Interviewer: The site on ClpS, the bacterial ATP-dependent Clp protease adapter protein, mixes exposed hydrophobic side chains with charged ones, mostly acidic. How does a nanobody cover the first kind while satisfying the second?

The target is: MDRKKTPYMAKPLADDETREKDRLAPLYWVVMHNDPVTTMDFVVNIIMKVFSIDYNDAVDIMYNIHNDGLEYITLMPLERAEMKVEQVHLAARRLNYPLTCTIEPEQA

The starting binder is: QLQLVESGGGLVQAGGSLRLSCTASGSTRIMGWFRQGPGKEREFVAVIIWSDGDTYYVDSVKGRFTISRDNAKNTLYLQMNSLKSEDTAVYYCAARSRPSARKRYWGKGTRVTVSS

Computed backbone of the complex, before any changes:
């Protein structure tokens, strides 16, 4: 008696793998997302303080978040990215802001 | 579009040193070095983070290679000391034009050959 399996499509291994052509660094993007509640001043300040980014660049990043819905902040090792994201979330939640960061591998 | 030009490659004996340079045609963010050895896939070597200047290296080069940049010259450097035969590769510079730019730009590469 045959049981029905859910098909699991094998992805095209050669094309996906060779698209990168690279052995990637163990570095991850921190990505900050727009929301309708968090103020622009808070976003600028958190970018400056948590990520050590100067004012003019932090303002540019803030506008990109606002206009594009998200922005890639900077690269770092995974453990550091997790720590920085937690710092942002803790500071935001103390003010009841839903500001959210995510983490992506550099290769994506 | 952003253009990257590497230089400084050559033939060197094991234990020797080389300094690679990469000059960008415009403002760059997230600059790094990759390499591709004979018959191998391209691998990460080093990166310097534009925001805070922190550096990261693949384990096999830690303590021997130093990445640095001169922002005024739009130039990235890789100082390679205590070179080994396994460091033989074409070295590529990589950058992005801005953080939100998802396209990574590559140079043409500069060849480094380490003889024993």
């Amino acid at each position: 008696m045959d049981r029905k399996k859910t098909p699991y499509m094998a992805k095209p291994l050669a094309d996906d793998e060779t698209r990168e052509k690279d052995r990637l660094a163990p570095l991850y993007w921190v990505v900050m997302h727009n929301d309708p509640v968090t103020t622009m001043d808070f976003v600028v300040n958190i970018i400056m303080k948590v990520f050590s980014i100067d004012y003019n660049d932090a303002v540019d990043i803030m506008y990109n978040i606002h206009n594009d819905g998200l922005e890639y902040i900077t690269l770092m090792p995974l453990e550091r990215a997790e720590m920085k994201v937690e710092q942002v979330h803790l500071a935001a939640r103390r003010l009841n802001y839903p500001l959210t960061c995510t983490i992506e591998p550099e290769q994506a | 579009q952003l253009q990257l030009v590497e230089s400084g490659g050559g033939l060197v004996q094991a234990g020797g040193s080389l300094r690679l340079s990469c000059t960008a045609s415009g403002s760059t963010r997230i600059m790094g070095w990759f390499r591709q050895g004979p018959g191998k896939e391209r691998e990460f070597v080093a990166v310097i983070i534009w925001s805070d200047g922190d550096t990261y290296y693949v384990d096999s080069v830690k303590g021997r290679f130093t990445i640095s940049r001169d922002n005024a010259k739009n130039t990235l450097y890789l100082q390679m000391n205590s070179l080994k035969s396994e460091d033989t590769a074409v070295y590529y510079c990589a950058a992005r034009s801005r953080p939100s730019a998802r396209k990574r730009y590559w140079g043409k590469g500069t060849r480094v050959t380490v003889s024993s």

Designer: We can follow that through substitutions in the binder, comparing each step with the reference, the best design so far. All structures and binding outcomes here are computed predictions, not measurements. Numbering is sequential along each chain, with no antibody scheme.

Interviewer: Say we change Asp52 to Glu, Ser100 to Asp and Arg102 to Ser. Asp52 grazes target Phe51 and Ser52, Ser100 hydrogen-bonds to target Glu71, and Arg102 packs against and hydrogen-bonds to target Tyr72. Gain, loss or no real change?

Designer: A large predicted loss. No reliable pose emerges. Added negative charge near target Glu71 may hurt, but the three effects can't be separated.

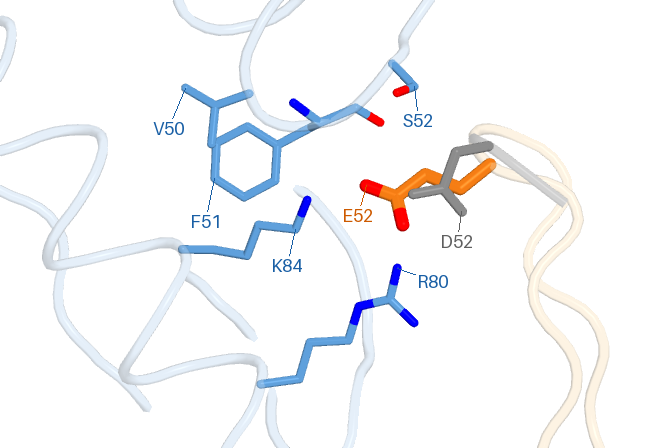
Asp52 to Glu, with the old side chain gray, the new one orange, and target residues including Phe51, Ser52 and Arg80 blue. The close-ups each come from a single predicted structure, whose polar contacts are dashed; the discussion ignores those that don't recur across predictions.

Interviewer: Consider Ile49 to Thr, where the isoleucine just brushes target Leu75. Does it raise, lower or preserve binding?

Designer: It preserves predicted binding, so the reference stays. Threonine only skims target Thr74 and Leu75, suggesting that neither side chain contributes much.

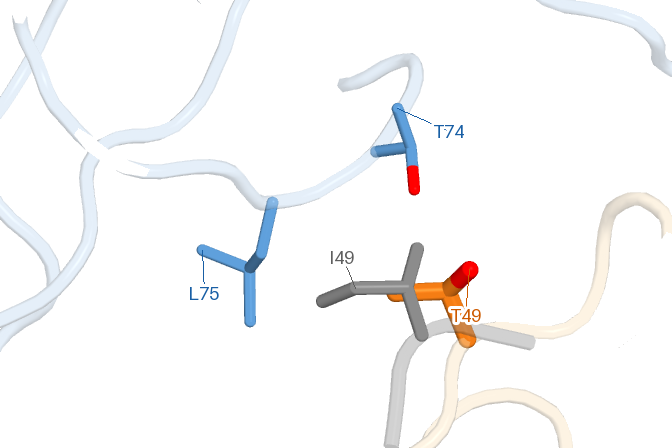
Ile49 to Thr beside target Thr74 and Leu75.

Interviewer: Binder Pro99 lightly touches target Trp29 and Ile73. What consequence does Pro99 to Arg have?

Designer: Essentially none for predicted binding, and proline stays. The arginine finds no lasting partner. The pose shifts, binder Arg98 takes over the salt bridge to target Asp57, and binder Arg29 bonds to the target's Ile73 backbone instead, perhaps an even trade.

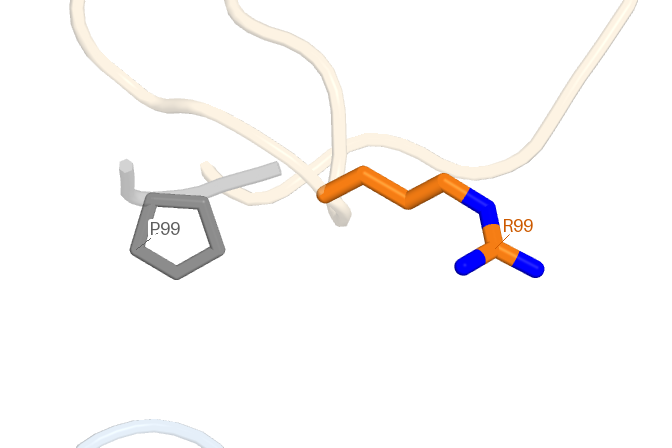
Pro99 to Arg, with the old binder laid onto the new pose and no target residue close enough to draw.

Interviewer: Would Ser100 to Thr be preferred over the reference, whose serine hydrogen-bonds to target Glu71?

Designer: No, the reference is predicted to bind far better. The variant has no convincing placement. Threonine retains a hydroxyl, so its extra methyl may crowd the site or bend the loop.

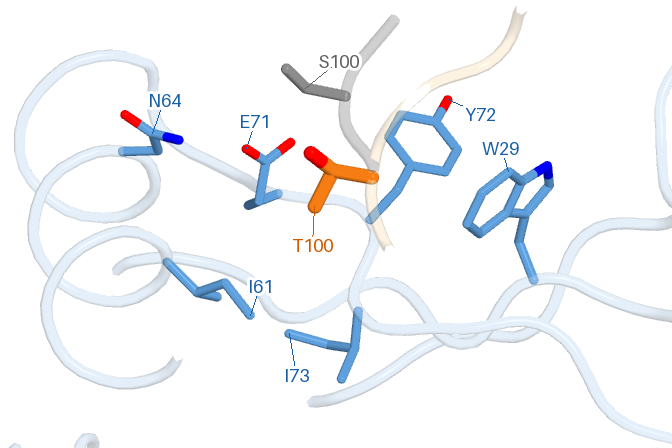
Ser100 to Thr near target Asn64, Glu71 and Tyr72.

Interviewer: Binder Ala101 has no stable contact with the target. Should Ala101 to Leu bind worse than the reference?

Designer: No, it is expected to bind far better, and becomes the reference. Leucine rests against target Trp29, probably burying an aromatic surface that alanine is too short to cover well.

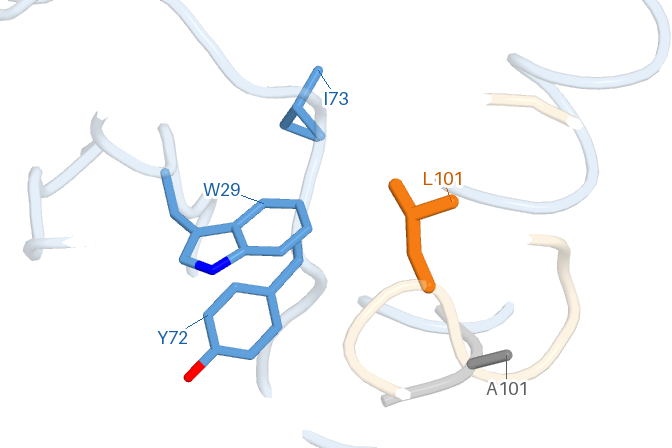
Ala101 to Leu near target Trp29, Tyr72 and Ile73, with the old binder laid onto the new pose.

Interviewer: Characterise Arg96 to Tyr. The arginine lies against target Trp29 and Glu106, forming a salt bridge with the latter.

Designer: Predicted binding is greatly impaired. Tyrosine still meets Trp29 and hydrogen-bonds to Glu106, but the pose moves and binder Arg102 leaves Trp29. Losing the charge pair may be costly in this setting.

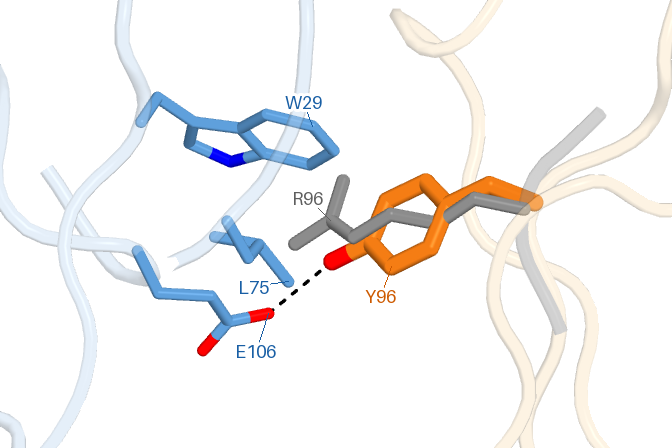
Arg96 to Tyr near target Trp29, Leu75 and Glu106, with the old binder laid onto the new pose.

Interviewer: Say we change Arg29 to Lys, at a salt bridge with target Asp57. Gain, loss or no real change?

Designer: A large loss in modelled binding. Lysine makes the same bridge, so the contacts don't explain it.

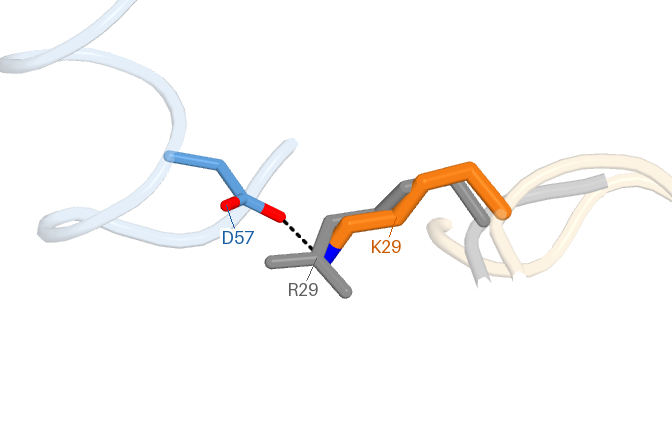
Arg29 to Lys beside target Asp57.

Interviewer: Consider Asp52 to Glu alone, where the aspartate grazes target Ser52. Does it raise, lower or preserve binding?

Designer: It lowers predicted binding. Glutamate packs against and hydrogen-bonds to target Ser52, and bridges to target Arg80 and Lys84. However, binder Phe44, Ser51 and Arg102 lose their packing on target Ala25, Ile53 and Trp29, respectively. The new charge pairs may not repay those losses.

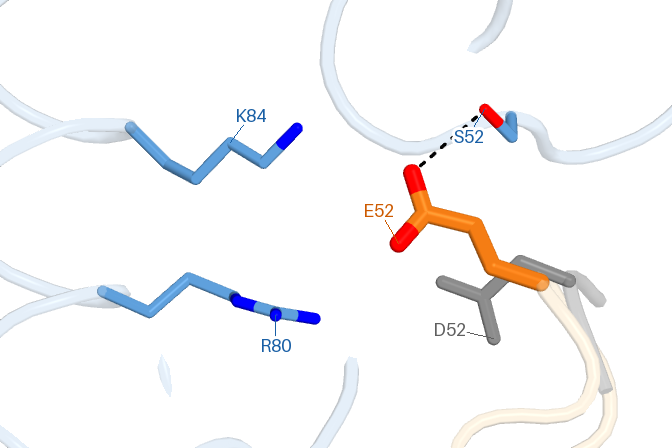
Asp52 to Glu near target Ser52, Arg80 and Lys84.

Interviewer: What follows from Tyr56 to Arg, Arg98 to Ser and Arg104 to Lys together? Tyr56 covers target Leu27 and Pro77. Arg98 meets target Ile61, Glu71 and the Ile73 backbone, while Arg104 pairs with target Glu106.

Designer: Predicted binding becomes much weaker. In a shifted pose, Lys104 keeps its bridge, Arg56 retains only Pro77, and Ser98 has just a hydrogen bond to target Asp57. Lost packing and the broken Glu71 salt bridge could both matter.

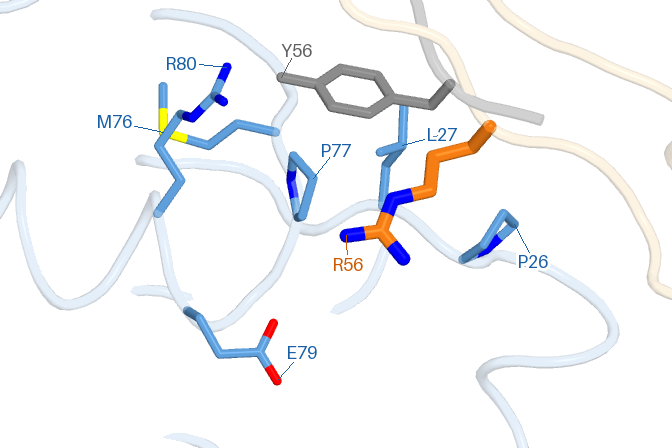
Tyr56 to Arg near target Leu27, Pro77 and Arg80.

Interviewer: Would Arg29 to Lys, Arg96 to Gly and Arg98 to Lys together be preferred? These arginines form salt bridges with target Asp57, Glu106 and Glu71, respectively, and the latter two also supply packing.

Designer: No, the reference is predicted to bind far better. No dependable pose appears. Arg29 to Lys is harmful even alone, and glycine may add to the damage by uncovering target Trp29.

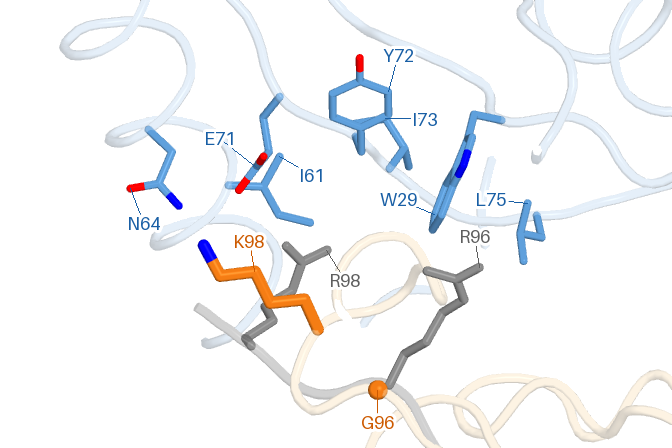
Arg98 to Lys and Arg96 to Gly near target Trp29, Ile61 and Glu71, with the variant laid onto the earlier pose.

Interviewer: Binder Trp50 sits against target Ile53 and hydrogen-bonds to target Asp57. Should Trp50 to Leu bind worse?

Designer: No, it is expected to bind better, and joins Leu101 in the reference. Leu50 has no persistent target contact, and binder Phe44 leaves target Ala25, so the contacts don't account for the gain. Possibly the smaller side chain eases the fit.

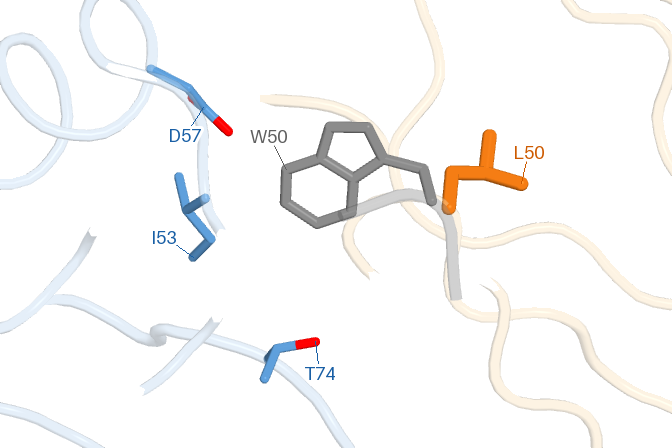
Trp50 to Leu near target Ile53, Asp57 and Thr74.

Interviewer: Characterise Arg96 to Tyr on this reference, where arginine still touches target Trp29 and bridges to target Glu106.

Designer: Impaired binding is predicted. Tyrosine again packs against Trp29 and hydrogen-bonds to Glu106. As the pose shifts, binder Arg98 loses target Ile61, Glu71 and the Tyr72 backbone, which a new bond from binder Arg29 to the target's Ile73 backbone apparently cannot offset.

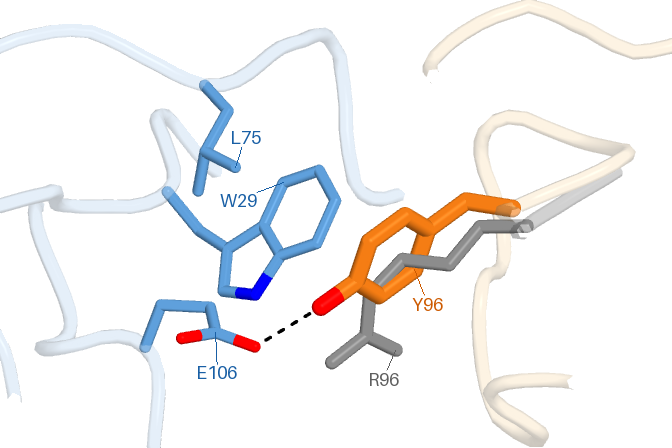
Arg96 to Tyr beside target Trp29, Leu75 and Glu106.

Interviewer: Say we combine Thr28 to Ala, Arg96 to Tyr and Pro99 to Leu. Thr28 has no regular partner, Arg96 holds target Trp29 and Glu106, and Pro99 brushes target Glu71. Gain, loss or no real change?

Designer: A predicted gain, and all three carry forward. Ala28 stays free, Tyr96 makes the same contacts as before, and the Leu99 backbone hydrogen-bonds to target Asn64. The pose shifts, bringing binder Phe34 and Arg42 to target Ala108. Binder Arg29 trades target Asp57 for Ile61, while binder Arg98 leaves Ile61 and Glu71. Replacing proline frees a backbone amide and may let the loop accommodate tyrosine, but no single substitution can take the credit.

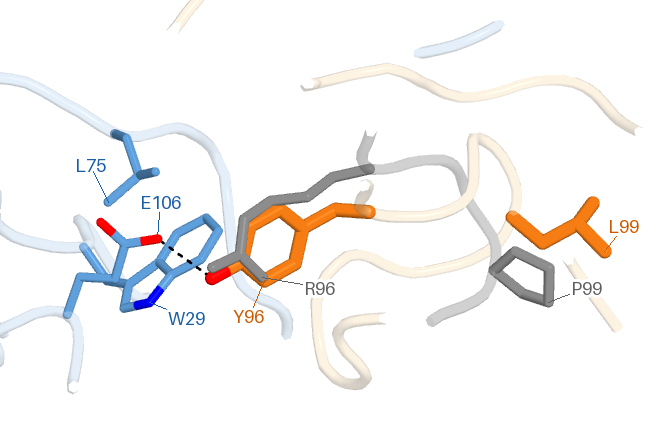
Arg96 to Tyr and Pro99 to Leu, with target Trp29, Leu75 and Glu106.

Interviewer: Consider Tyr56 to Lys. The tyrosine now covers target Leu27, Met76 and Pro77 and hydrogen-bonds to target Arg80. Does binding rise, fall or hold?

Designer: It falls sharply in the prediction. Lysine keeps Leu27 and Pro77 but loses Met76 and puts a positive charge beside Arg80, while binder Ile30 leaves target Leu75. Repulsion and poorer packing are plausible causes.

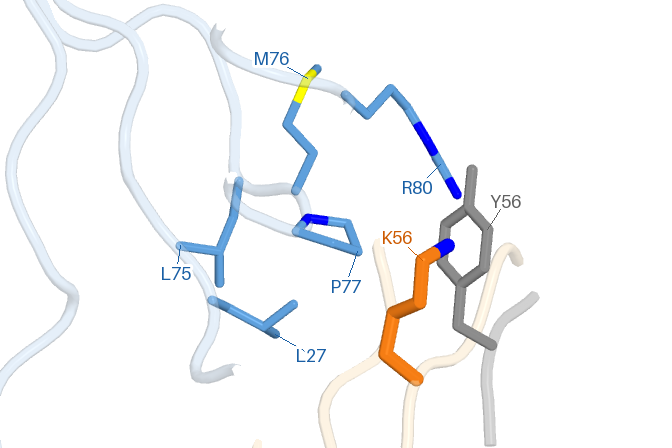
Tyr56 to Lys near target Leu27, Met76, Pro77 and Arg80.

Interviewer: What does Tyr56 to Glu do, replacing that same ring beside target Arg80?

Designer: Modelled binding becomes much weaker, with no trustworthy pose. Since both charges fare badly, the patch probably favors a neutral ring that can pack and hydrogen-bond at once.

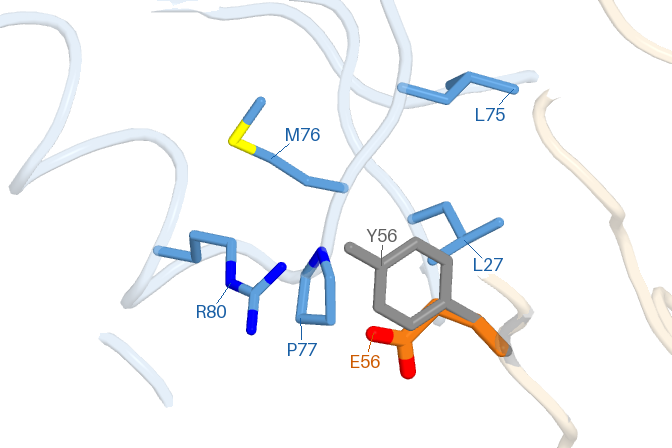
Tyr56 to Glu near target Leu27, Pro77 and Arg80, with the variant laid onto the earlier pose.

Interviewer: Binder Arg102 lies against target Asp68 and Tyr72 and forms salt bridges with Asp68 and Glu71. Would Arg102 to Tyr be preferred?

Designer: No, the reference is expected to bind far better. Tyrosine keeps only the Tyr72 packing, and binder Leu99 and Ser100 lose their hydrogen bonds. The positive charge likely anchors this loop to the acidic patch.

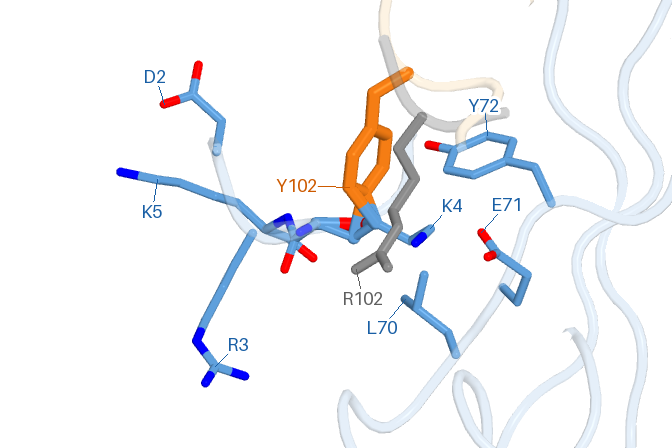
Arg102 to Tyr near target Leu70, Glu71 and Tyr72.

Interviewer: Binder Leu101 now rests on target Trp29 and Tyr72. Should Leu101 to Ala bind worse?

Designer: Yes, it is predicted to be worse than the reference. Alanine touches both rings but presumably buries less of them, and binder Arg102 loses its packing on target Asp68 and its bridge to Glu71.

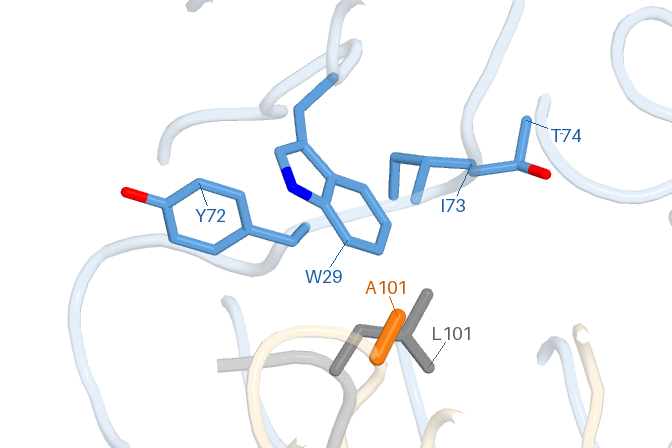
Leu101 to Ala beside target Trp29 and Tyr72.

Interviewer: Characterise Tyr96 to Ile, Leu99 to Arg and Arg104 to Ser together. Tyr96 engages target Trp29 and Glu106, Leu99 bonds to target Asn64, and Arg104 holds target Glu106 and the Gln107 backbone.

Designer: Computed binding is severely impaired, and the pose is uncertain. Removing both polar partners of Glu106 may be responsible, though these substitutions aren't separated.

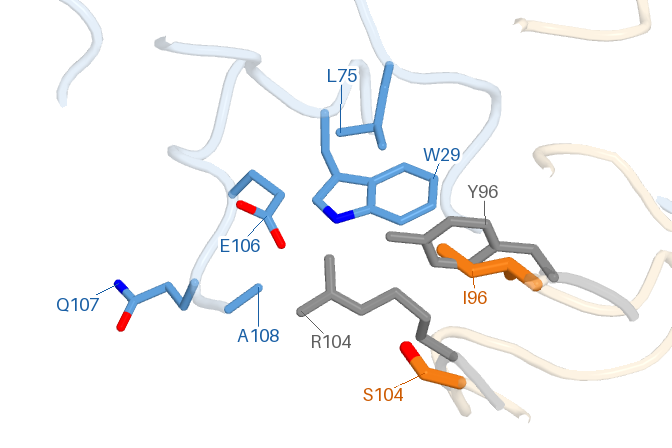
Tyr96 to Ile and Arg104 to Ser near target Trp29, Glu106 and Gln107.

Interviewer: Which design comes out best overall?

Designer: The one carrying Thr28 to Ala, Trp50 to Leu, Arg96 to Tyr, Pro99 to Leu and Ala101 to Leu. It is predicted to bind far better than the start, with a confidently modelled interface.

Its sequence is: QLQLVESGGGLVQAGGSLRLSCTASGSARIMGWFRQGPGKEREFVAVIILSDGDTYYVDSVKGRFTISRDNAKNTLYLQMNSLKSEDTAVYYCAAYSRLSLRKRYWGKGTRVTVSS

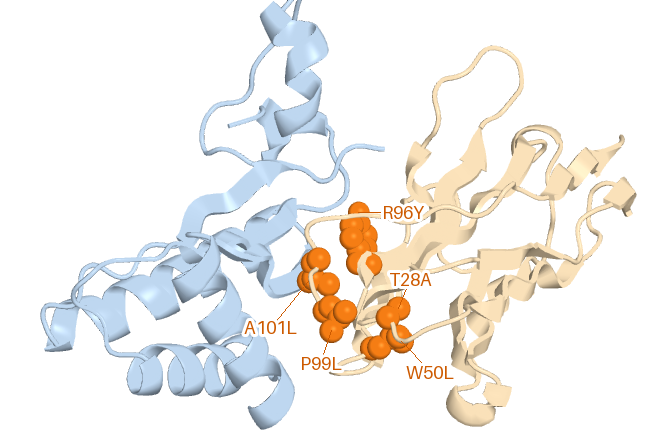
The whole final complex, with the target pale blue, the binder pale orange, and side chains that differ from the start as orange spheres.

Interviewer: So what does this target want from a binder?

Designer: The predictions favor hydrophobic cover with matched charges around it. Binder position 101 does better with leucine than alanine against target Trp29 and Tyr72, and position 56 suits tyrosine over target Leu27, Met76 and Pro77. Arginine at 102 serves target Asp68 and Glu71, helped by a small serine at 100. Binder Asp54, Arg98 and Arg104 pair with target Arg80, Asp57 and Glu106, respectively, though none is changed alone.

The predictions disfavor either charge at binder position 56, a longer acid at 52, and even conservative swaps such as Ser100 to Thr or Arg29 to Lys. Position 50 prefers leucine to tryptophan despite the lost contacts. Tyrosine at 96 is favored only alongside the substitutions at 28 and 99, so a side chain is best judged together with the loop and pose around it.